Biochemist: What is the target, and where does the binder sit?

Structural biologist: It is the adenosyl-hopene transferase HpnH, from the Terrabacteria group. The site combines a largely hydrophobic helix near its C-terminus with an arginine-bearing stretch nearer the N-terminus. Every structure and every effect on binding we discuss is computed, not measured.

Biochemist: The target sequence is: MPDPARRRRLGRTAIHGHGFPARLHDSLSPLPTDLPAPRPGATTRKALRVKFPLRSTVQIGKYVAQQQRKGERYPLVLMLEPTLACNIACIGCGKIREYESNKARLTVEECVDAGAQCPAPVVSICGGEPLVYKGIEDVVAGMLEMRKNIELCTNALRLEQYLEVFKPSQRLTFVVHLDGMREIHDYVCDYPGLWDIAVDAIRKAREAGFRVTTNTTIFKETSVDDVIEMMGYLTNDVGIDGMLIAPGYQYSQIDPALTMTRAEHEEKFRIIRKVARQRGYRWLASPIYQDFLTGERKLACAPWGSITRNPYGWKGPCYLLTDGIFPTYDALLDGIEWDDYGPGNDARCEHCAIHSGFEPSAAYEAAGSIKESARSMAWTLVG

The 65-residue minibinder starts as: MLTKEERKKKIKELVKEFKRKVKREGSLSEATLVEFGAKLIKILMASPDFDDDDDDLDFDLEFDD

A model of the two together, with the target as the first chain:
């Protein structure tokens, strides 16, 4: 059992909130929380692994350029939820609490058809837990046949057993949910031991030749020092391909004390960006999205940039909100009043900074500028 | 128009130039990012069928110090 004195050393922030685990190890850690210094300029061989495959980057860039010329709204990502079922119950997850039942499922054919209807070049397979969905390998195979770039999101509980089922591909990335180092992640996911399982699965997937990234939600009580520690560990020890890091969304079904106001997450992301750029941590956020997260740039939400297909239909306006469910992709595009959403337009969006709506708008703004297009392409590959 | 081999050669040379510049400067600057991206786009625009190549190609970039 932890020594009661540990709480005093972490100050008052460890006492409140959702029972969020306090970092109580300051006096027990022999090492400072300093980030690893860059190595001296000695002659060593270094691998510069791209954060995203070049061929996929070119495909997406061409798609954006073509669609931009049409002057109509177009998606970058299909958010596909084959099942709403999940094998854990994370404290900040609105998806497992969005509907009264999680038993509805898409068929494999419906999943593949969603990829055919939606022109987005990226498919994020998400929802509950995709690896509990029977036939997930057939969904992935169908998406690969259509040349989609797949982000297969998972809590990693079943990832190891799927490494012999899937084949490595530049168009397939496992996106492992990881909200912090061990104590934080196990608490947030309400699953003791999950961090160790997830990290072990990440290492095994990388050894097997798969691309692996992480997806991290930052909550109000998440310490910037803990995020920086995780980024350093994943970059330098694990060798992760990339890290998605974004503030949590205030779902109506979760405790509002868990999430942050815009000012609160802007403060945290100013530090995160400074350190990540200084130390070469493999943060995936595009340069314009980084500027938005830090409060240095305003950015309108583009909810049509990430179109959602779930077991009930094509939902809008976005992955986070359900104001309509439509029978087809086209019906969704025609049926949503897109200008009614986003910060300043809808109270539910006031503090939202989720990448599903803001990375697309960052990409659309970059497409309007040769300099920004060059910067964004370079960052995606080597930044 | 560049052939596939010319395209790959130019991209590899560009990456080597980029690595040397980052090493010389000691960090990755915004100016270096923009320069690399602009040169890469120019190479790719000279090769409009680049994304039709083998999907299994991946550029694992290494440099010698």
């Amino acid at each position: 059992m932890p020594d009661p004195a540990r709480r005093r050393r972490l100050g008052r922030t460890a006492i409140h909130g959702h029972g969020f685990p306090a970092r109580l190890h300051d006096s027990l850690s022999p090492l400072p929380t300093d980030l690893p210094a860059p190595r001296p300029g000695a002659t060593t061989r270094k691998a510069l692994r791209v954060k995203f495959p070049l061929r996929s980057t070119v495909q997406i860039g061409k798609y954006v350029a073509q669609q931009q010329r049409k002057g109509e709204r177009y998606p970058l990502v299909l958010m596909l939820e084959p099942t709403l079922a999940c094998n854990i119950a994370c404290i900040g997850c609105g998806k497992i609490r969005e509907y009264e039942s999680n038993k509805a499922r898409l068929t494999v054919e419906e999943c593949v058809d969603a990829g055919a209807q939606c022109p987005a070049p990226v498919v994020s397979i998400c929802g509950g837990e995709p690896l509990v969905y029977k036939g997930i390998e057939d969904v992935v195979a169908g998406m690969l046949e259509m040349r989609k770039n797949i982000e297969l999101c998972t809590n990693a509980l079943r990832l190891e057993q799927y490494l012999e089922v899937f084949k490595p591909s530049q168009r397939l990335t496992f996106v492992v949910h990881l909200d912090g180092m061990r104590e934080i992640h196990d608490y947030v996911c309400d699953y003791p031991g999950l961090w160790d399982i997830a990290v072990d699965a990440i290492r095994k997937a990388r050894e097997a030749g798969f691309r692996v990234t992480t997806n991290t939600t930052i909550f109000k009580e998440t310490s910037v020092d803990d995020v920086i520690e995780m980024m350093g560990y994943l970059t330098n020890d694990v060798g992760i391909d990339g890290m998605l890091i974004a503030p949590g969304y205030q779902y109506s079904q979760i405790d509002p004390a868990l999430t942050m106001t815009r000012a609160e997450h802007e403060e945290k992301f100013r530090i995160i960006r400074k350190v990540a750029r200084q130390r070469g941590y493999r943060w995936l956020a595009s340069p314009i999205y980084q500027d938005f997260l830090t409060g240095e740039r305003k950015l309108a939400c583009a909810p049509w940039g990430s179109i959602t297909r779930n077991p009930y239909g094509w939902k809008g306006p976005c992955y986070l909100l359900t104001d309509g469910i439509f029978p087809t992709y086209d019906a969704l595009l025609d049926g949503i009043e897109w200008d009614d959403y986003g910060p300043g337009n809808d109270a539910r969006c006031e503090h939202c900074a989720i990448h599903s709506g803001f990375e697309p708008s960052a990409a659309y703004e970059a497409a309007g500028s040769i300099k920004e297009s060059a910067r964004s392409m370079a960052w995606t590959l080597v930044g | 128009m560049l052939t596939k081999e010319e395209r790959k050669k130019k991209i590899k040379e560009l990456v080597k130039e980029f690595k040397r510049k980052v090493k010389r400067e000691g960090s990755l600057s915004e100016a270096t990012l923009v320069e690399f991206g602009a040169k890469l786009i120019k190479i790719l625009m000279a090769s409009p069928d680049f994304d039709d190549d083998d999907d299994d190609l991946d550029f694992d970039l290494e440099f010698d110090d």

How do they meet?

Structural biologist: The binder's second helix lays L33, F36, L40 and I41 against a target patch that includes M377, A378, W379 and V382. Binder E30 pairs with target R277 and R375, while an acidic tail reaches target R45 and R55.

Biochemist: Trial 1 makes the binder mutations E30D and F50V. What happens?

Structural biologist: The design ranks far better and becomes the current lead. The shorter D30 keeps both salt bridges and also rests against target R375, despite lying near the like charge of target D291. Binder V50 contacts target R55 and V58, where phenylalanine met L54 and V58. Binder L28 gains backbone hydrogen bonds to target R277, although some tail contacts disappear. A closer fit around that arginine may explain the gain, but neither mutation is isolated.

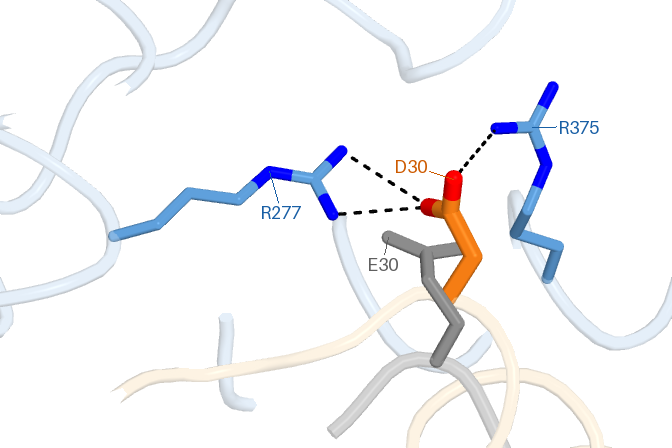
Binder E30D is shown with the old side chain in gray, the new one in orange, and target R277 and R375 in blue. In every panel, a dashed line is a polar contact in that particular model; the text follows the consensus of the predictions, so the two can differ.

Biochemist: What about F18Y, L40E, D49Y and D60E in trial 2?

Structural biologist: That ranks far worse than the current lead, and the binder can no longer be placed reliably. Previously, F18 met target V382, L40 covered target M377, D49 paired with target K62, and D60 grazed target L48. Putting a charge against methionine and removing a salt bridge are both plausible costs, though there are no trustworthy new contacts to check.

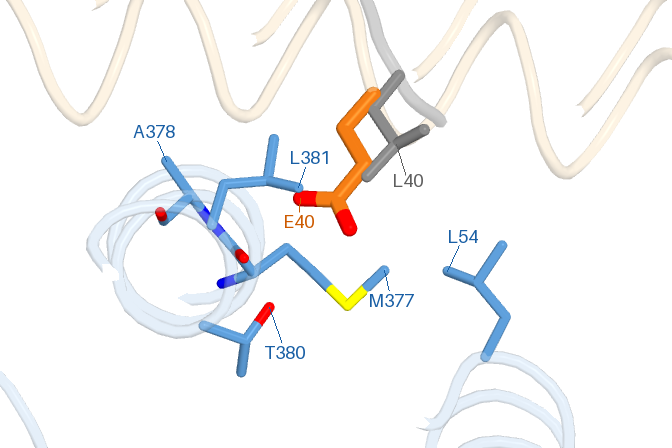
Binder L40E is shown with target L54, M377, A378, T380 and L381.

Biochemist: Trial 3 brings I11R, F36G, A38S and E62A.

Structural biologist: It ranks far worse, and the binder shifts. The F36 ring lay against target A378 and V382, whereas glycine only brushes A378. A62 gives up the salt bridge to target R45. Binder positions 11 and 38 stay marginal, near target L54 and A374 respectively. Glycine removes hydrophobic bulk and tends to destabilize helices, so it is a likely contributor, but the others may share the blame.

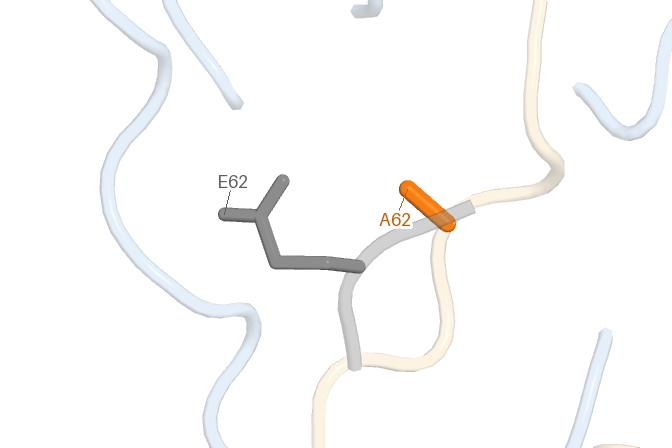
Binder E62A is shown with the old binder laid onto the new pose and no target residue near enough to draw.

Biochemist: How do I41K and D53Y fare in trial 4?

Structural biologist: The pair ranks worse. K41 retains isoleucine's contacts with target A374 and M377 and adds a hydrogen bond to S373. Y53 meets target L54 and V58 and makes a backbone hydrogen bond to R55, which aspartate only skimmed. However, the binder moves, and its D52 loses a hydrogen bond to target R55 and salt bridges to R147 and R171. Those losses may outweigh the additions.

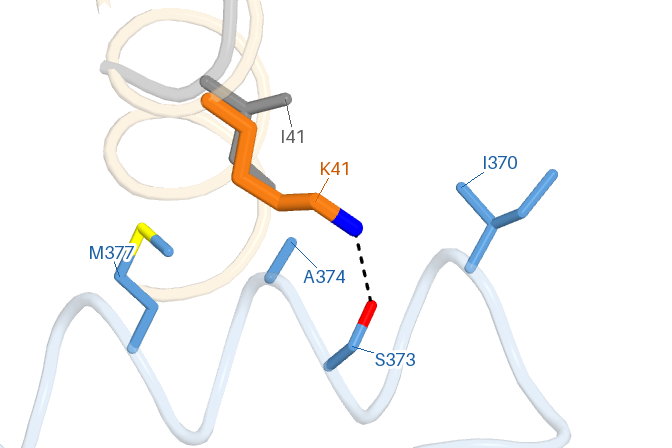
Binder I41K is shown with target I370, S373, A374 and M377.

Biochemist: And trial 5, with L33E and I41L?

Structural biologist: This one ranks far worse, with no dependable binding arrangement. L33 was nestled among target R375, A378 and W379, and I41 against A374 and M377. Leucine for isoleucine is a mild change, so I suspect the cost of burying a carboxylate at binder position 33, even with arginine nearby.

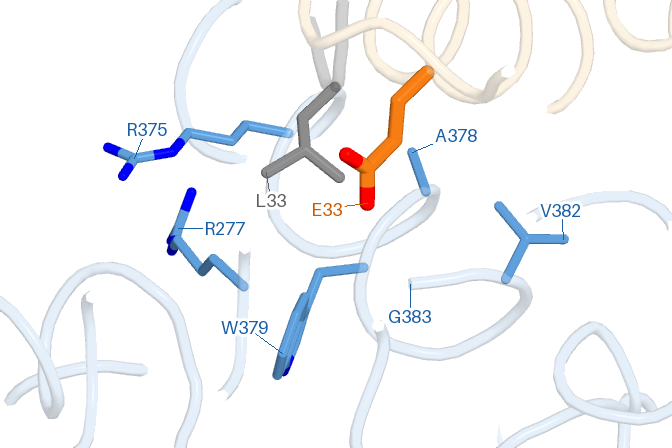
Binder L33E is shown amid target residues including R375, A378 and W379.

Biochemist: Trial 6 combines L28F, D55Q, D60N and D65S.

Structural biologist: The ranking is about the same, so the current lead stays. F28 keeps leucine's backbone bonds to target R277 and its contacts with W379 and G383, and adds packing against R277 and G280 to no evident benefit. In the tail, positions 55 and 60 only graze the target, and 65 stays free.

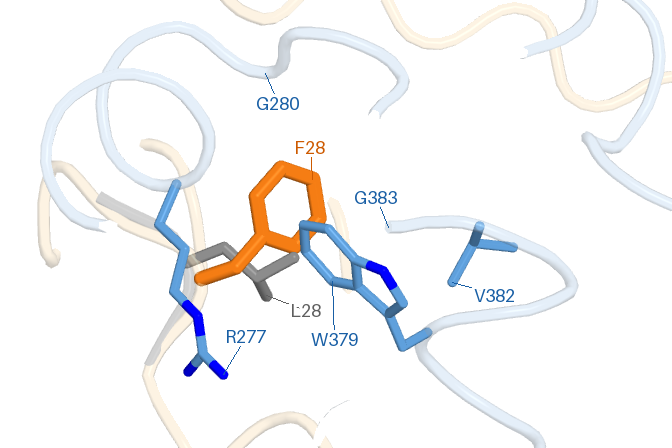
Binder L28F is shown with target R277, G280, W379, V382 and G383.

Biochemist: What comes of R24K, A38S, V50F and D52E in trial 7?

Structural biologist: They rank roughly level with the current lead and are not kept. Binder F50 touches target V58 and makes a backbone hydrogen bond to K62, giving up valine's contact with R55. E52 keeps its links to target R55 and R147 but trades R171 for K62, while binder D53 picks up R147 and R171. Binder position 24 remains out of contact and 38 peripheral. The tail's acids seem able to exchange partners. Restoring phenylalanine without a net penalty also hints that valine is not essential, though the accompanying mutations could compensate.

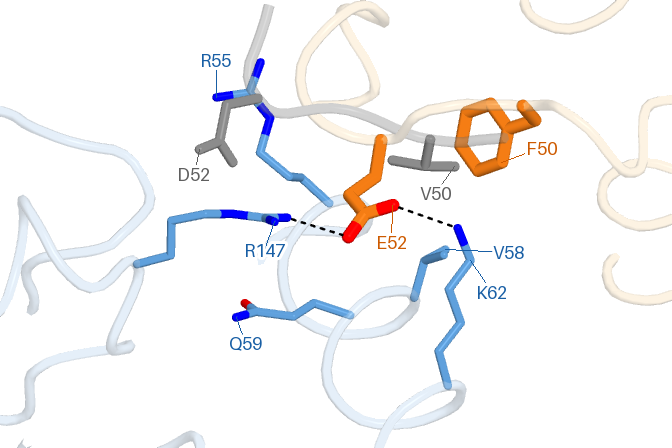
Binder D52E and V50F are shown with target R55, V58, Q59, K62 and R147, the old binder laid onto the new pose.

Biochemist: Trial 8 tries S27E and M45A.

Structural biologist: The rank hardly moves, and neither is retained. E27 lies against target Q278 as serine did, and binder position 45 has no lasting contact either way. One hydrogen bond from binder L28 to target R277 goes, as does the contact of binder F59 with target V50, apparently at little cost.

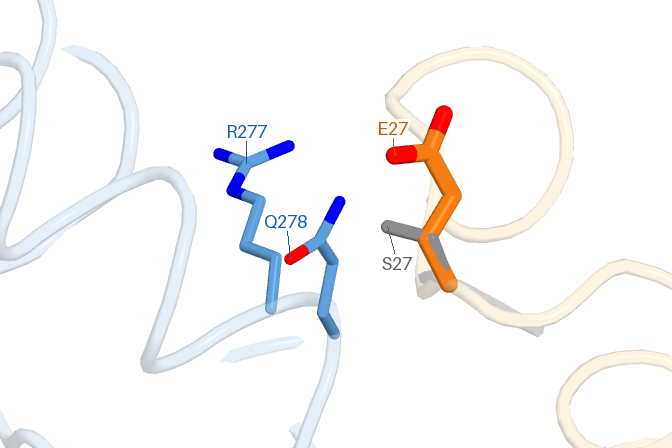
Binder S27E is shown with target R277 and Q278.

Biochemist: How about F18Y, S27G, L28I and D60N in trial 9?

Structural biologist: This design ranks better, and all four mutations pass into the current lead. Y18 preserves the aromatic contact with target V382. G27 has only a light touch on target R277 and Q278, where serine leaned on Q278. I28 keeps the backbone-to-backbone bond with target R277 and the contacts with W379 and G383, exchanging its other hydrogen bond to R277 for packing. N60 settles against target A47, where aspartate skimmed L48. Glycine's flexibility may help seat the neighboring isoleucine, but the credit belongs to the set.

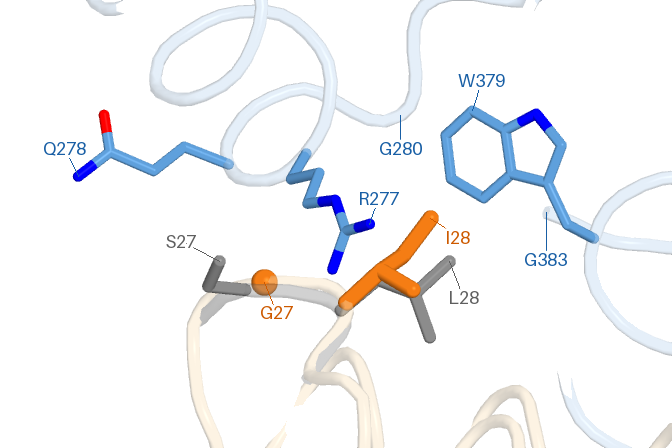
Binder L28I and S27G are shown with target R277, Q278, G280, W379 and G383.

Biochemist: Trial 10 introduces R24K and L57I.

Structural biologist: It ranks on a par with the current lead, which stands. Binder position 24 still does not engage the target. I57 loses leucine's contacts with target L54 and R55, and binder D58 leaves target Q170, suggesting that these tail contacts contribute little.

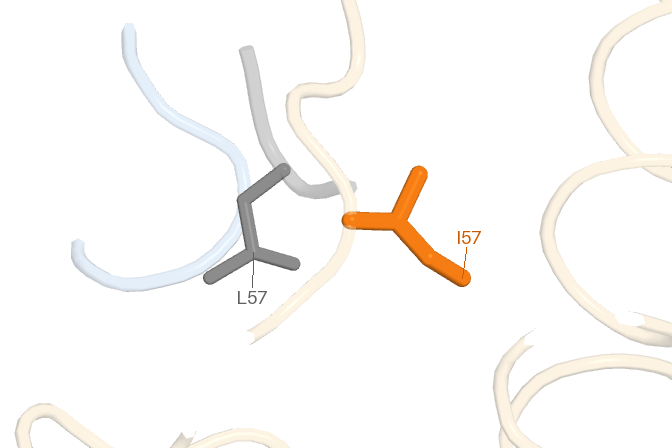
Binder L57I is shown with the old binder laid onto the new pose and no target residue close enough to include.

Biochemist: What do I28L, D30Y, L57F and N60D do in trial 11?

Structural biologist: Together they rank far worse, and the binder's placement becomes uncertain. Positions 28 and 60 revert to residues that earlier supported a defined complex, and F57 replaces a leucine that met target L54 and R55. D30Y is my main suspect, because bulky, neutral tyrosine cannot form aspartate's salt bridges with target R277 and R375. That remains an inference.

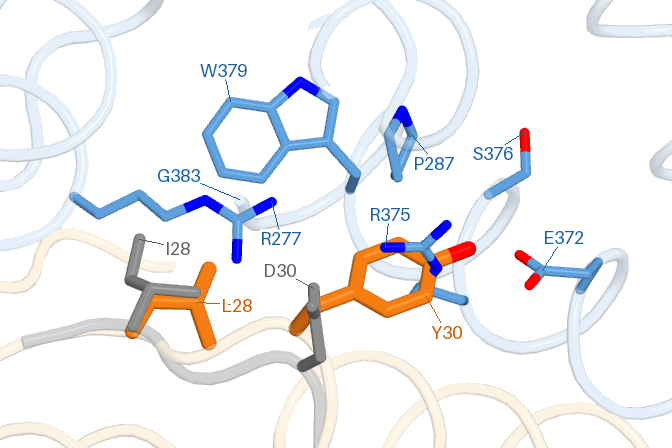
Binder I28L and D30Y are shown near target R277, R375, W379 and G383, the variant laid onto the earlier design's pose.

Biochemist: Trial 12 pairs D55E with L57I.

Structural biologist: There is no real change in rank, so both are left behind. Neither acid at binder position 55 holds onto the target. I57 keeps target L54 this time but loses R55, and binder D58 again leaves target Q170. This fits a tolerant stretch of tail.

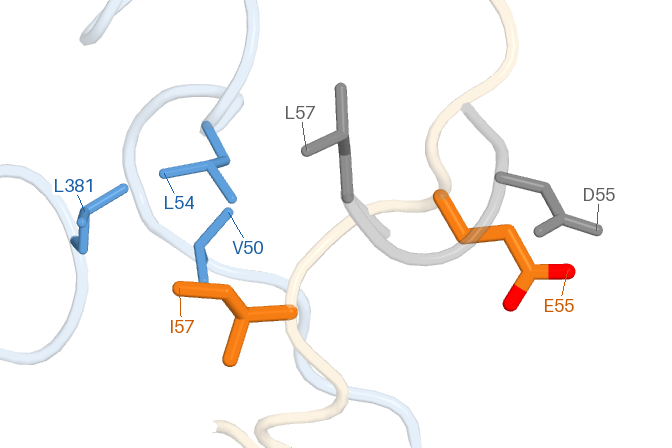
Binder L57I and D55E are shown with target V50, L54 and L381, the old binder laid onto the new pose.

Biochemist: And Y18H, K42A, D49P and L61I in trial 13?

Structural biologist: They rank much the same and are not adopted. H18 still meets target V382, and binder position 42 stays out of contact. P49 loses the salt bridge to target K62, while I61 forms a backbone hydrogen bond with target L48, which leucine only brushed. Elsewhere, binder V15 gains target V382 and binder I41 loses target M377. Such gains and losses may cancel.

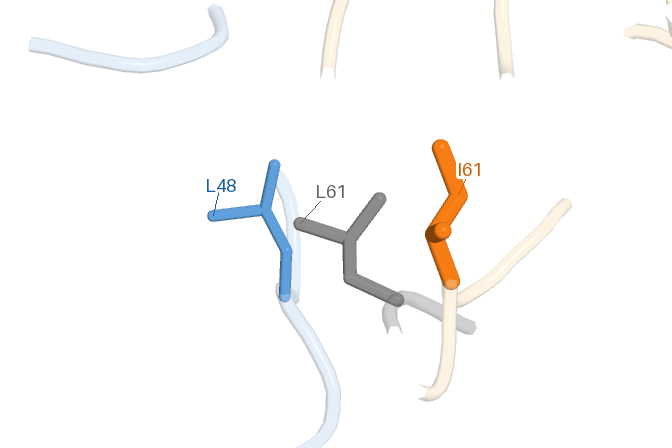
Binder L61I is shown with target L48.

Biochemist: Which design is best overall?

Structural biologist: The one from trial 9, carrying F18Y, S27G, L28I, E30D, F50V and D60N. It ranks far better than the start, and its interface is predicted with confidence.

Its sequence is: MLTKEERKKKIKELVKEYKRKVKREGGISDATLVEFGAKLIKILMASPDVDDDDDDLDFNLEFDD

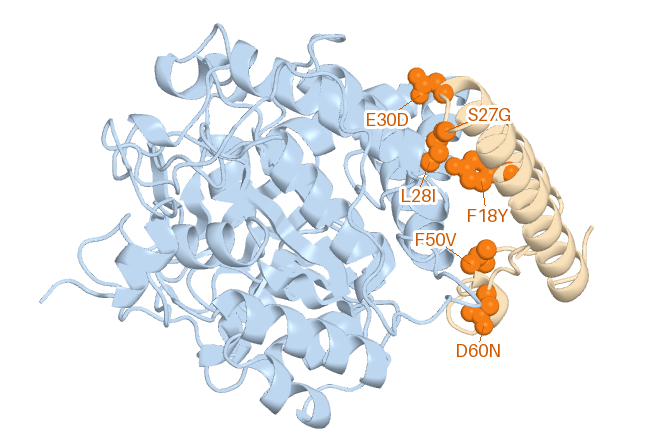
The whole final complex is shown with the target pale blue, the binder pale orange, and side chains that differ from the start as orange spheres.

Biochemist: So what does this target want from a binder?

Structural biologist: The predictions favor a hydrophobic helix face, with binder L33, V34, F36, L40 and I41 covering the target's C-terminal helix, and a ring at binder position 18 against target V382. Beside it, they favor an acid at 30, aspartate in the best design, pairing with target R277 and R375, and a hydrophobic residue at 28 that meets target W379 while its backbone bonds to R277. The tail tolerates more variation, but seems to benefit from an acid around 52 reaching target R147 and R171. Although the mutations always come in groups, the predictions argue against putting charges on the hydrophobic face, stripping binder F36 down to glycine, or replacing the acid at 30 with a bulky neutral side chain.